# Shaping a minibinder for an AraC effector-binding domain

The target, an AraC effector-binding domain-containing protein from Bacillaceae: MQGQIVYKEGFSVVGVAQKRSKLNKRDEDIVKALWEQMEQNYSTIPHRKHDHIMTGICLPPFENDYFYITGVEVNDPTTIPKGMNVHTFPAYTYIQYEHKGTFESLHKTYEMIQKNWLSKSGHQAIPGPTLEIVDTSTHFNVDNDIVIKIHIPIKIGQ

The starting binder, of 68 residues: DFFVELLYFLFYQFLEQGDLEGFRKQLRLDEAAYEEEVEKSDDEEVKKDAKFYLEVIDEFFELVKKLE

A model of the two together, with the target as the first chain:
Amino acid sequence: MQGQIVYKEGFSVVGVAQKRSKLNKRDEDIVKALWEQMEQNYSTIPHRKHDHIMTGICLPPFENDYFYITGVEVNDPTTIPKGMNVHTFPAYTYIQYEHKGTFESLHKTYEMIQKNWLSKSGHQAIPGPTLEIVDTSTHFNVDNDIVIKIHIPIKIGQ
Amino acid sequence: DFFVELLYFLFYQFLEQGDLEGFRKQLRLDEAAYEEEVEKSDDEEVKKDAKFYLEVIDEFFELVKKLE
């Protein structure tokens, strides 16, 4: 798959962060549950930049753990629902790939990105947030196929 | 601690981009949230945690100040 280059300015996400482990074989089920919970609750977040866009953010791992954030982009992060936090990120250039499949199959798409698509793109992955952007207007059931726009932070190749 | 680890991680993201003002913005948002919890929460455990996090946030403000 040929990736699309996307520049994204600094942004704020309101949502929940969770520390995850690469050693947990059920980690994808837990991520799926986080998305389902956010889909049920995101409408309580004021000042959403888009009405039907949810954003998952995977931060680079620290040892065997990594931070995972589910939430929505906001234009004004000053009013935050109880139990949620704001998370602010700097600008990055990303290469965007599309996942069409279940949450359970997402790891296969990441394997294809790392082993085939990104390595052949001429661009270099850099440390930074990986974005998983979902249009919730068509995603009421996390057990079915979904479309995820995966954003890998990169340095443009020559 | 989860909050402290997350703040260090975000700090390094902004530092690498040369955007410490973006990190100050994050610190100000966290500060406002925890100050509100100290003022308005009825739960003494929540207040205690919020006061600790405000101390951590102050330490990060001083760290950023030293780098400027």
């Amino acid at each position: 798959m040929q990736g699309q280059i996307v520049y994204k300015e600094g942004f704020s996400v309101v949502g929940v962060a969770q520390k995850r482990s690469k050693l947990n074989k059920r980690d994808e089920d837990i991520v799926k549950a986080l998305w389902e919970q956010m889909e049920q609750n995101y409408s309580t977040i004021p000042h959403r930049k888009h009405d039907h866009i949810m954003t998952g953010i995977c931060l680079p791992p620290f040892e065997n753990d990594y931070f995972y954030i589910t939430g929505v982009e906001v234009n004004d992060p000053t009013t935050i629902p109880k139990g949620m936090n704001v998370h602010t990120f700097p600008a990055y250039t990303y290469i965007q790939y599309e996942h069409k499949g279940t949450f359970e199959s997402l790891h296969k798409t990441y394997e294809m990105i790392q082993k085939n698509w990104l390595s052949k793109s001429g661009h270099q992955a850099i440390p930074g947030p990986t974005l998983e952007i979902v249009d919730t207007s068509t995603h009421f059931n996390v057990d079915n196929d979904i479309v995820i726009k995966i954003h890998i932070p990169i340095k443009i190749g020559q | 601690d989860f909050f402290v680890e997350l703040l260090y991680f975000l700090f390094y993201q902004f530092l690498e981009q040369g955007d410490l003002e973006g990190f100050r913005k994050q610190l100000r948002l966290d500060e406002a949230a925890y100050e509100e919890e100290v003022e308005k929460s009825d739960d003494e455990e929540v207040k205690k945690d919020a006061k600790f996090y405000l101390e951590v946030i102050d330490e990060f403000f001083e760290l950023v100040k030293k780098l400027e």

The site is a patch of strands and loops. The binder's first helix lies across the target's Leu59, Pro60, Phe67, Phe89 and Pro90, while its second meets Pro77, Val86 and Thr88. Every structure and change in binding described here is computed, not measured.

Each candidate is built on the template, the best design so far, and compared with it. Replacements are always in the binder.

## 1. Positions 14 and 25

Binder Phe14 rests on target Thr88, Phe89 and Pro90, while Lys25 grazes Ser12. What follows from changing phenylalanine 14 to leucine and lysine 25 to arginine?

Result: Predicted affinity is lower, and the template stays. No reliable pose emerges. Losing the well-packed ring is the likelier cause, though neither replacement is isolated.

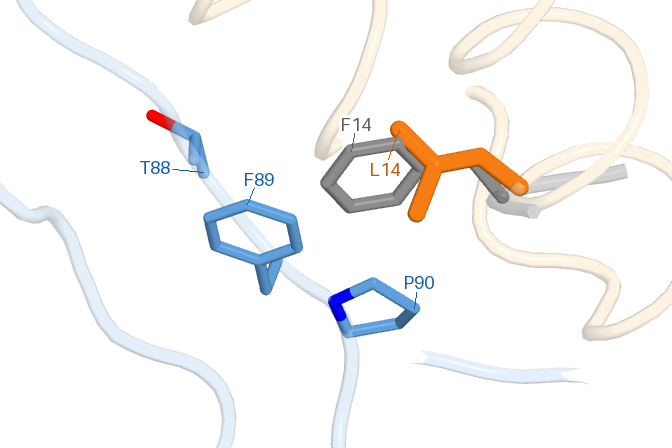
Phenylalanine 14 to leucine, laid onto the template's pose, with the old side chain gray, the new one orange and target Thr88, Phe89 and Pro90 blue. These views use one predicted model apiece and draw its polar contacts as dashes; only those that persist from model to model count as bonds in the text.

## 2. Position 5

Binder Glu5 forms a salt bridge with target Lys19 and leans on Phe67. How does glutamate 5 to leucine fare?

Result: It is predicted to impair binding and is dropped. Leucine cannot form the bridge, but with the pose uncertain, the contacts do not establish the cause.

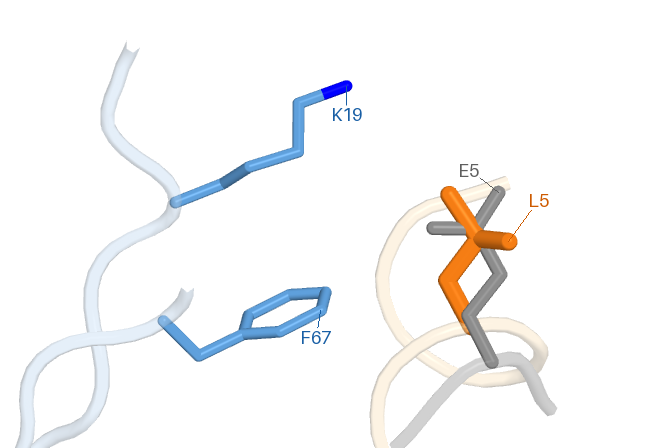
Glutamate 5 to leucine, near target Lys19 and Phe67.

## 3. Position 33

Binder Ala33, in the second helix, has no lasting target contact. What does alanine 33 to glutamine do?

Result: It is predicted to improve binding greatly, and the candidate becomes the template. Gln33 packs on target Ile80 and hydrogen-bonds to Asn85 and the Met84 backbone. Its length and amide probably engage surface that alanine cannot reach. Binder Tyr34 and Gln17 gain hydrogen bonds to Asn85 and the Ala91 backbone, respectively, while Gln13 loses its bond to Tyr92.

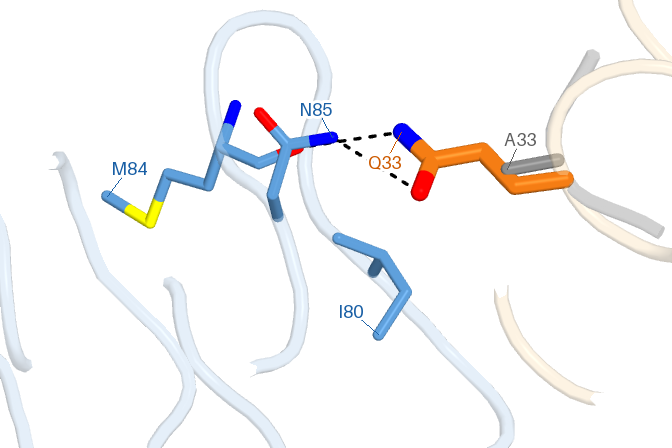
Alanine 33 to glutamine, with target Ile80, Met84 and Asn85.

## 4. Positions 22 and 26

Binder Gly22 brushes target Thr88. Gln26 packs on Thr88 and hydrogen-bonds to its side chain and to the backbone of Val86 and Thr88. What happens with glycine 22 to asparagine and glutamine 26 to isoleucine?

Result: Predicted affinity is much lower, the pose is unreliable, and the pair is discarded. Isoleucine's side chain cannot hydrogen-bond to the strand, a plausible cause, although Asn22 may contribute.

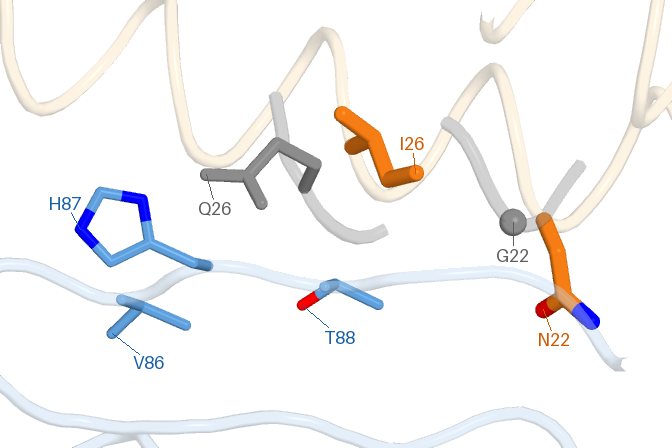
Glutamine 26 to isoleucine and glycine 22 to asparagine, beside target Val86, His87 and Thr88.

## 5. Position 13

Binder Gln13 lies against target Phe89, Pro90 and Pro129. What is the effect of glutamine 13 to alanine?

Result: The replacement is predicted to be neutral and is not kept. Ala13 touches only Pro90. Binder Phe9 gains Pro60 and Gly128, perhaps compensating, although Leu6 and Phe9 leave Phe67 and Gln17 loses its bond to Ala91.

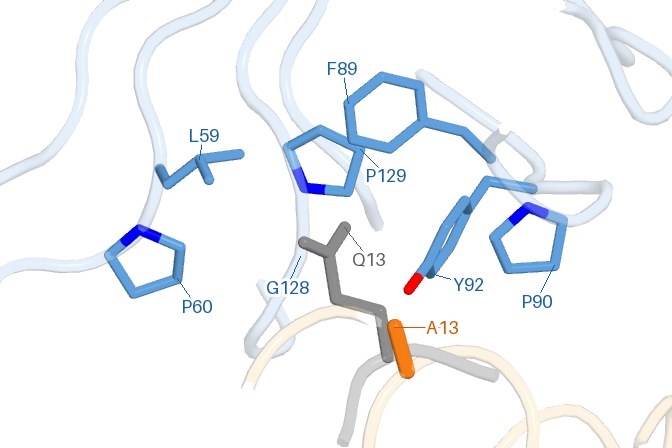
Glutamine 13 to alanine, with target Phe89, Pro90 and Pro129.

## 6. Positions 14 and 29

Binder Phe14 covers target Thr88, Phe89 and Pro90, and Leu29 sits on Pro77, Thr78 and Val86. How do phenylalanine 14 to leucine and leucine 29 to methionine fare?

Result: The candidate is far inferior by the score and is set aside. No dependable pose is found. Leu14 recurs from candidate 1, which casts suspicion on it without clearing Met29.

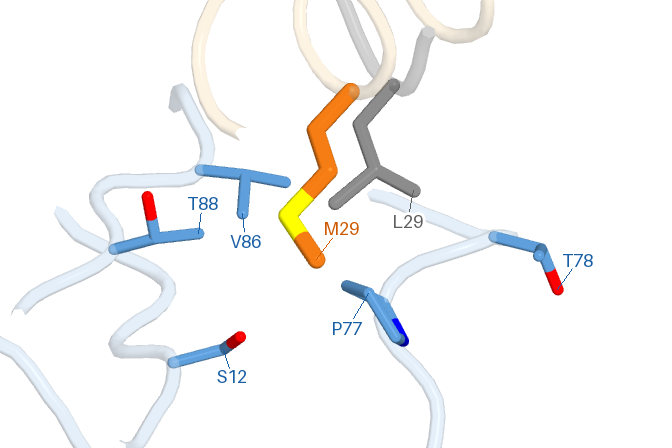
Leucine 29 to methionine, near target Pro77, Thr78 and Val86.

## 7. Positions 5 and 30

Binder Glu5 pairs with target Lys19 and touches Phe67, while Asp30 skims Val86. What comes of glutamate 5 to alanine with aspartate 30 to glutamine?

Result: Predicted affinity is about the same, so the template stands. Ala5 keeps Phe67, and Gln30 remains peripheral. The salt bridge appears dispensable, so its loss alone is unlikely to explain candidate 2.

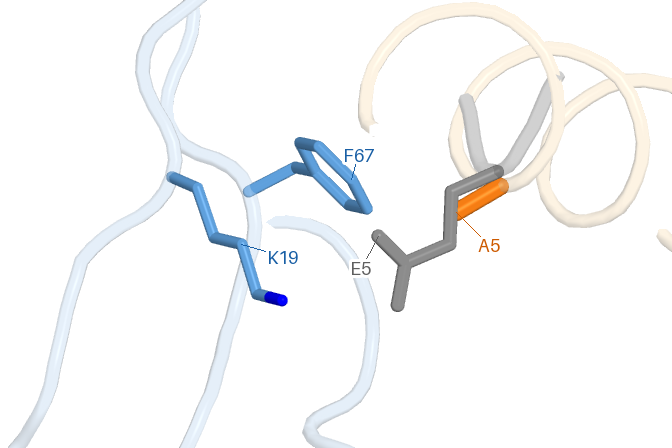
Glutamate 5 to alanine, near target Lys19 and Phe67.

## 8. Position 2

Binder Phe2, ahead of the first helix, packs against target Ala17, Gln18, Lys19 and Phe67. What does phenylalanine 2 to leucine do?

Result: It is predicted to be neutral and is not adopted. Leu2 retains only Phe67, suggesting that the ring's other contacts add little.

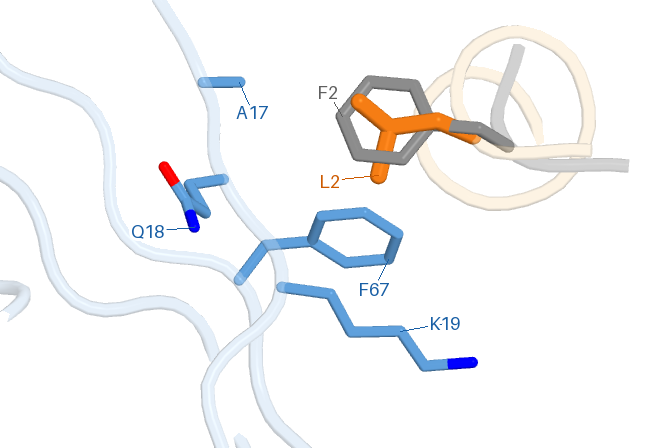
Phenylalanine 2 to leucine, with target Ala17, Gln18, Lys19 and Phe67.

## 9. Position 2

With binder Phe2 still on target Ala17, Gln18, Lys19 and Phe67, how does phenylalanine 2 to valine compare?

Result: The candidate is level by the score, and Phe2 stays. Valine also reaches Phe67, so a small hydrophobic side chain seems sufficient.

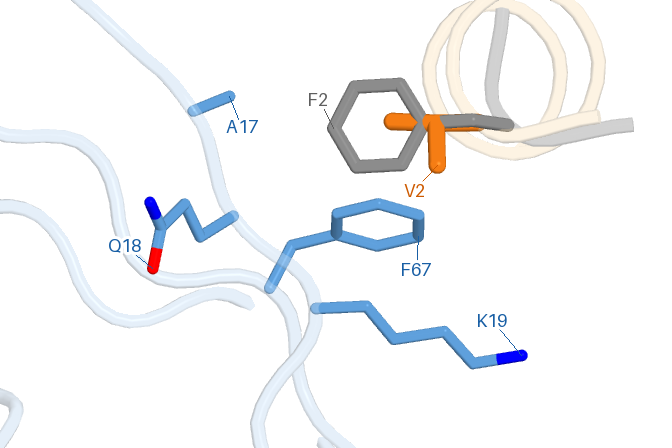
Phenylalanine 2 to valine, with target Ala17, Gln18, Lys19 and Phe67.

## 10. Positions 2 and 19

Binder Phe2 has those same contacts, and Asp19, in the loop after the first helix, grazes target Pro90. What follows from phenylalanine 2 to tyrosine and aspartate 19 to proline?

Result: The pair is predicted to be strongly deleterious and is dropped. The pose is uncertain. Proline restricts the backbone and may distort the loop, though tyrosine's added hydroxyl could also be responsible.

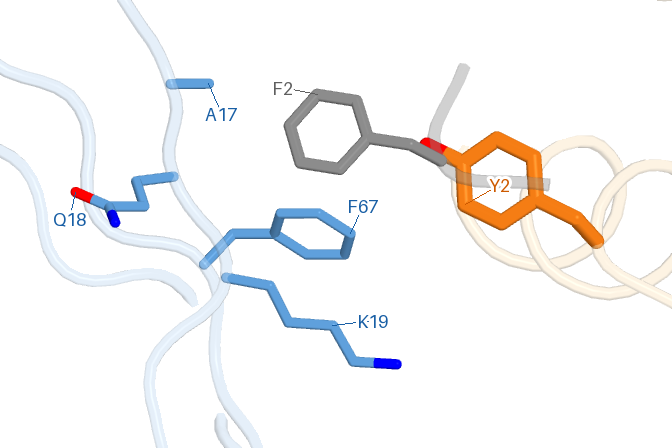
Phenylalanine 2 to tyrosine, laid onto the template's pose, with target Ala17, Gln18, Lys19 and Phe67.

## 11. Positions 6 and 46

Binder Leu6 touches target Phe67, while Val46, in the third helix, has no consistent contact. How do leucine 6 to isoleucine and valine 46 to glutamate fare?

Result: Predicted affinity is higher, and both enter the template. Ile6 spans target Leu59 and Phe67, and Glu46 forms a salt bridge with Lys82. Either the wider hydrophobic packing or the charge pair could account for the gain. Binder Leu10 also reaches His87, while Phe2 leaves Ala17 and Gln33 loses its bond to Asn85.

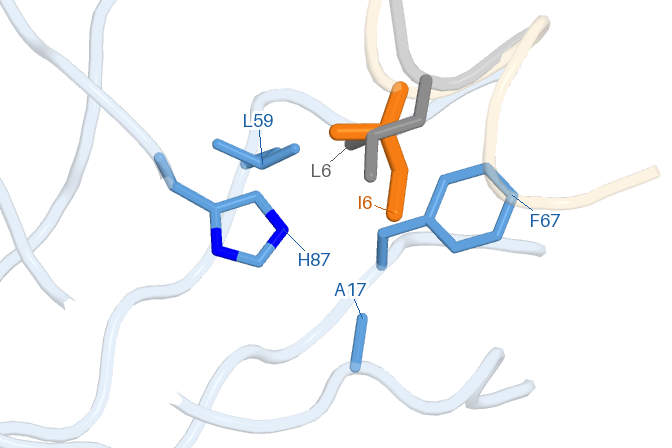
Leucine 6 to isoleucine, with target Leu59 and Phe67.

## 12. Positions 5 and 29

Binder Glu5 meets target Lys19 and Phe67, and Leu29 meets Pro77, Thr78 and Val86. What happens with glutamate 5 to aspartate and leucine 29 to histidine?

Result: They are predicted to impair binding severely and are discarded. Asp5 lacks the salt bridge, His29 misses Thr78, and binder Gln33 leaves Ile80. Polar histidine may suit this largely hydrophobic spot poorly, but Asp5 could share the blame.

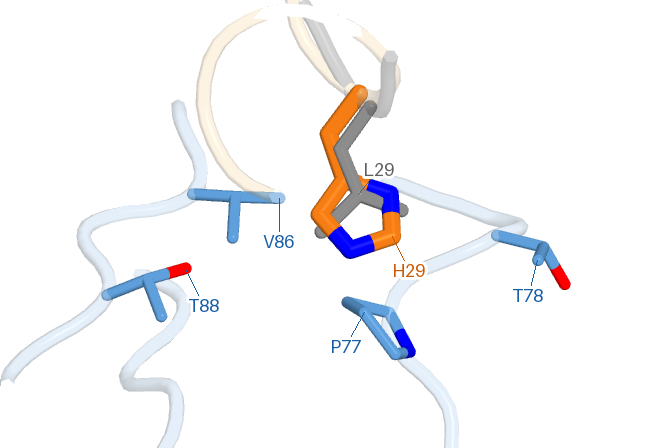
Leucine 29 to histidine, near target Pro77, Thr78 and Val86.

## 13. Positions 5 and 14

Binder Glu5 contacts target Lys19 and Phe67, and Phe14 contacts Thr88, Phe89 and Pro90. What about glutamate 5 to aspartate with phenylalanine 14 to methionine?

Result: Predicted affinity is far lower, and the template is retained. Met14 keeps the ring's partners, and Asp5 loses only a seemingly dispensable bridge, so contacts explain little. Aspartate's poor helix propensity or methionine's flexibility may matter.

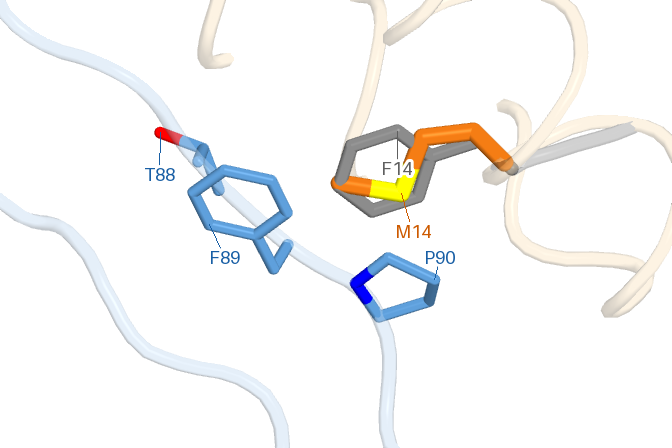
Phenylalanine 14 to methionine, with target Thr88, Phe89 and Pro90.

## 14. Positions 5 and 9

Binder Glu5 engages target Lys19 and Phe67, while Phe9 lies on Leu59 and Phe67. What do glutamate 5 to arginine and phenylalanine 9 to leucine do?

Result: Together they are predicted to be neutral, and neither is kept. Arg5 packs on Phe62 and Phe67 and pairs with Asp65, but sits near the like-charged Lys19. Leu9 contacts Leu59, Pro60, Phe62 and Phe67. Gains and costs may cancel.

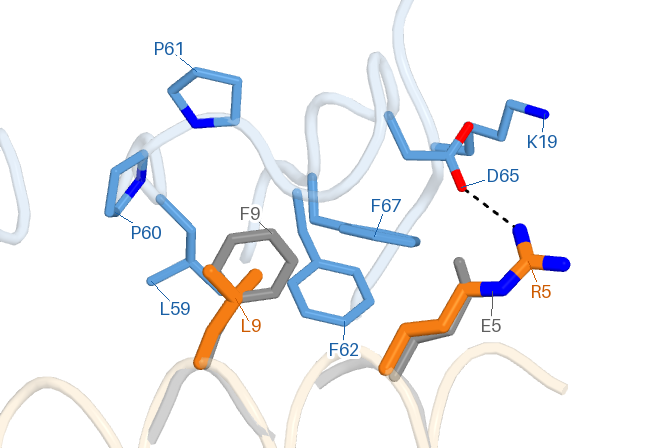
Phenylalanine 9 to leucine and glutamate 5 to arginine, with target Lys19, Leu59, Phe62, Asp65 and Phe67.

## 15. Position 14

Binder Phe14 rests on target Thr88, Phe89 and Pro90. How does phenylalanine 14 to tyrosine compare?

Result: Predicted affinity is essentially unchanged, so Phe14 stays. Tyr14 preserves the packing and hydrogen-bonds to Thr88 and the Phe89 backbone. These bonds may merely replace bonds to water.

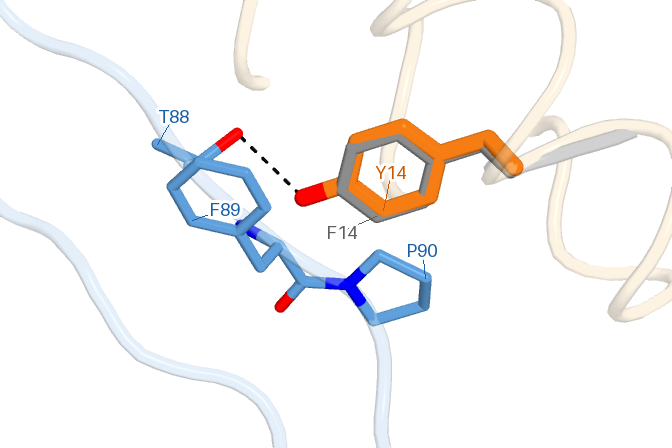
Phenylalanine 14 to tyrosine, with target Thr88, Phe89 and Pro90.

## 16. Positions 13 and 14

Binder Gln13 touches target Phe89 and Pro90, and Phe14 touches these and Thr88. What follows from glutamine 13 to methionine and phenylalanine 14 to histidine?

Result: The candidate is superior by the score and becomes the template. Met13 extends to Leu59, Pro60, Gly128 and Pro129, a nonpolar surface that should suit it. His14 keeps the ring packing and hydrogen-bonds to the Thr88 backbone. Neither can be credited alone. Binder Phe9 gains Phe62 and Asp19 settles on Pro90, while Glu5 loses its salt bridge and Leu10 leaves His87.

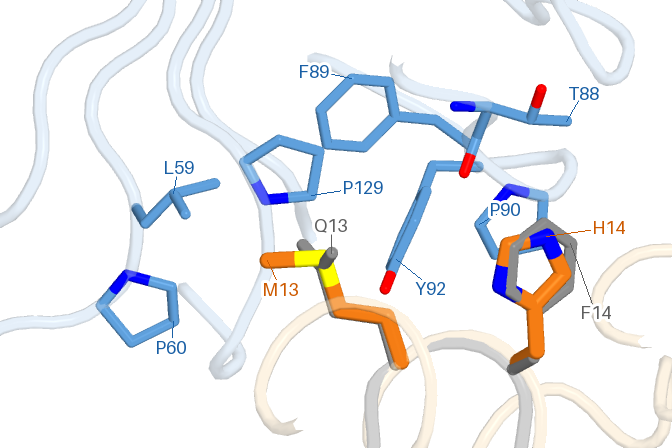
Glutamine 13 to methionine and phenylalanine 14 to histidine, with target Leu59, Pro60, Thr88, Phe89, Pro90 and Pro129.

## 17. Positions 25 and 46

Binder Lys25 brushes target Ser12 and Pro77, and Glu46 pairs with Lys82. How do lysine 25 to arginine and glutamate 46 to aspartate fare?

Result: The pair is predicted to be neutral and is not adopted. Arg25 only grazes Pro77, and the shorter Asp46 loses the bridge. That bridge therefore seems minor, hinting that Ile6 matters more in candidate 11.

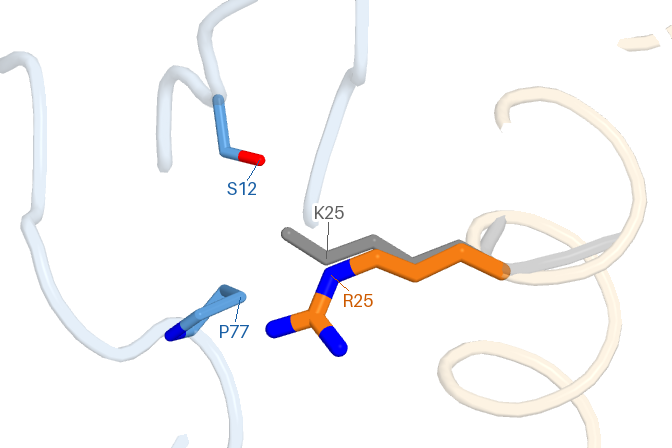
Lysine 25 to arginine, near target Ser12 and Pro77.

## 18. Positions 5 and 13

Binder Glu5 touches target Phe67, while Met13 contacts Leu59, Pro60, Phe89, Pro90, Gly128 and Pro129. What happens with glutamate 5 to lysine and methionine 13 to glycine?

Result: They are predicted to be strongly deleterious and are dropped. The binder shifts: Lys5 meets His87 and the Val86 backbone, Phe2 loses its contacts, and Gly13 hardly reaches Pro90. Since alanine is tolerated at 13 in candidate 5, glycine may weaken the helix as well as remove packing. Lys5 may also contribute.

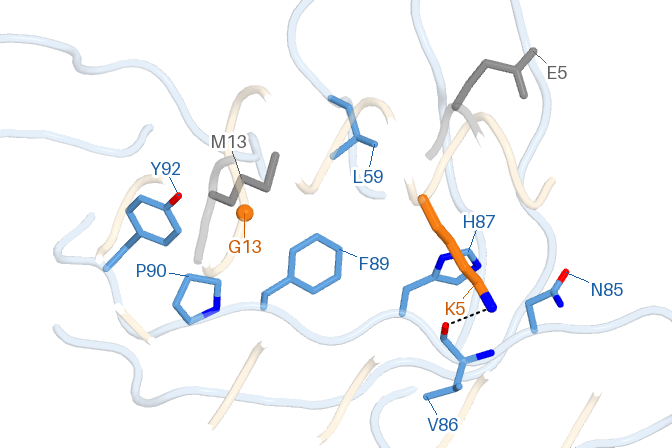
Methionine 13 to glycine and glutamate 5 to lysine, with target Leu59, Val86, His87, Phe89 and Pro90.

## What this target wants

The best design is candidate 16: DFFVEILYFLFYMHLEQGDLEGFRKQLRLDEAQYEEEVEKSDDEEEKKDAKFYLEVIDEFFELVKKLE

It carries Ile6, Met13, His14, Gln33 and Glu46. Its modelled interface is confident, and its predicted affinity is far higher than that of the starting binder.

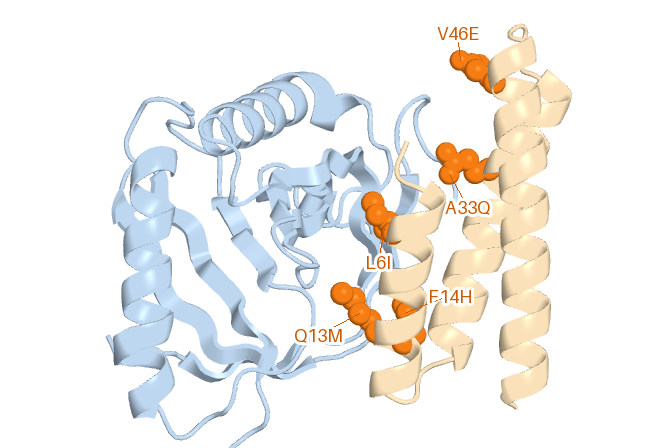
The final complex, with the target pale blue, the binder pale orange and side chains that differ from the start as orange spheres.

The predictions favor hydrophobic side chains along the binder's first helix: Ile6, Phe9, Leu10 and Met13, which together cover target Leu59, Pro60, Phe62, Phe67, Phe89 and Pro129. Binder position 14 appears to need a ring against Thr88, Phe89 and Pro90.

On the second helix, they favor hydrophobic Leu29 on target Pro77 and Val86, flanked by glutamines that hydrogen-bond to the target's backbone. Gln26 meets Val86 and Thr88, and Gln33, the only gain isolated to a single replacement, meets Met84. Binder position 2 tolerates smaller hydrophobic residues, and the salt bridges at 5 and 46 seem optional.

The predictions disfavor leucine at binder position 5. With less certainty, because each comes paired with another replacement, they also disfavor aspartate at 5, glycine at 13, leucine or methionine at 14, proline at 19, isoleucine at 26, and histidine or methionine at 29.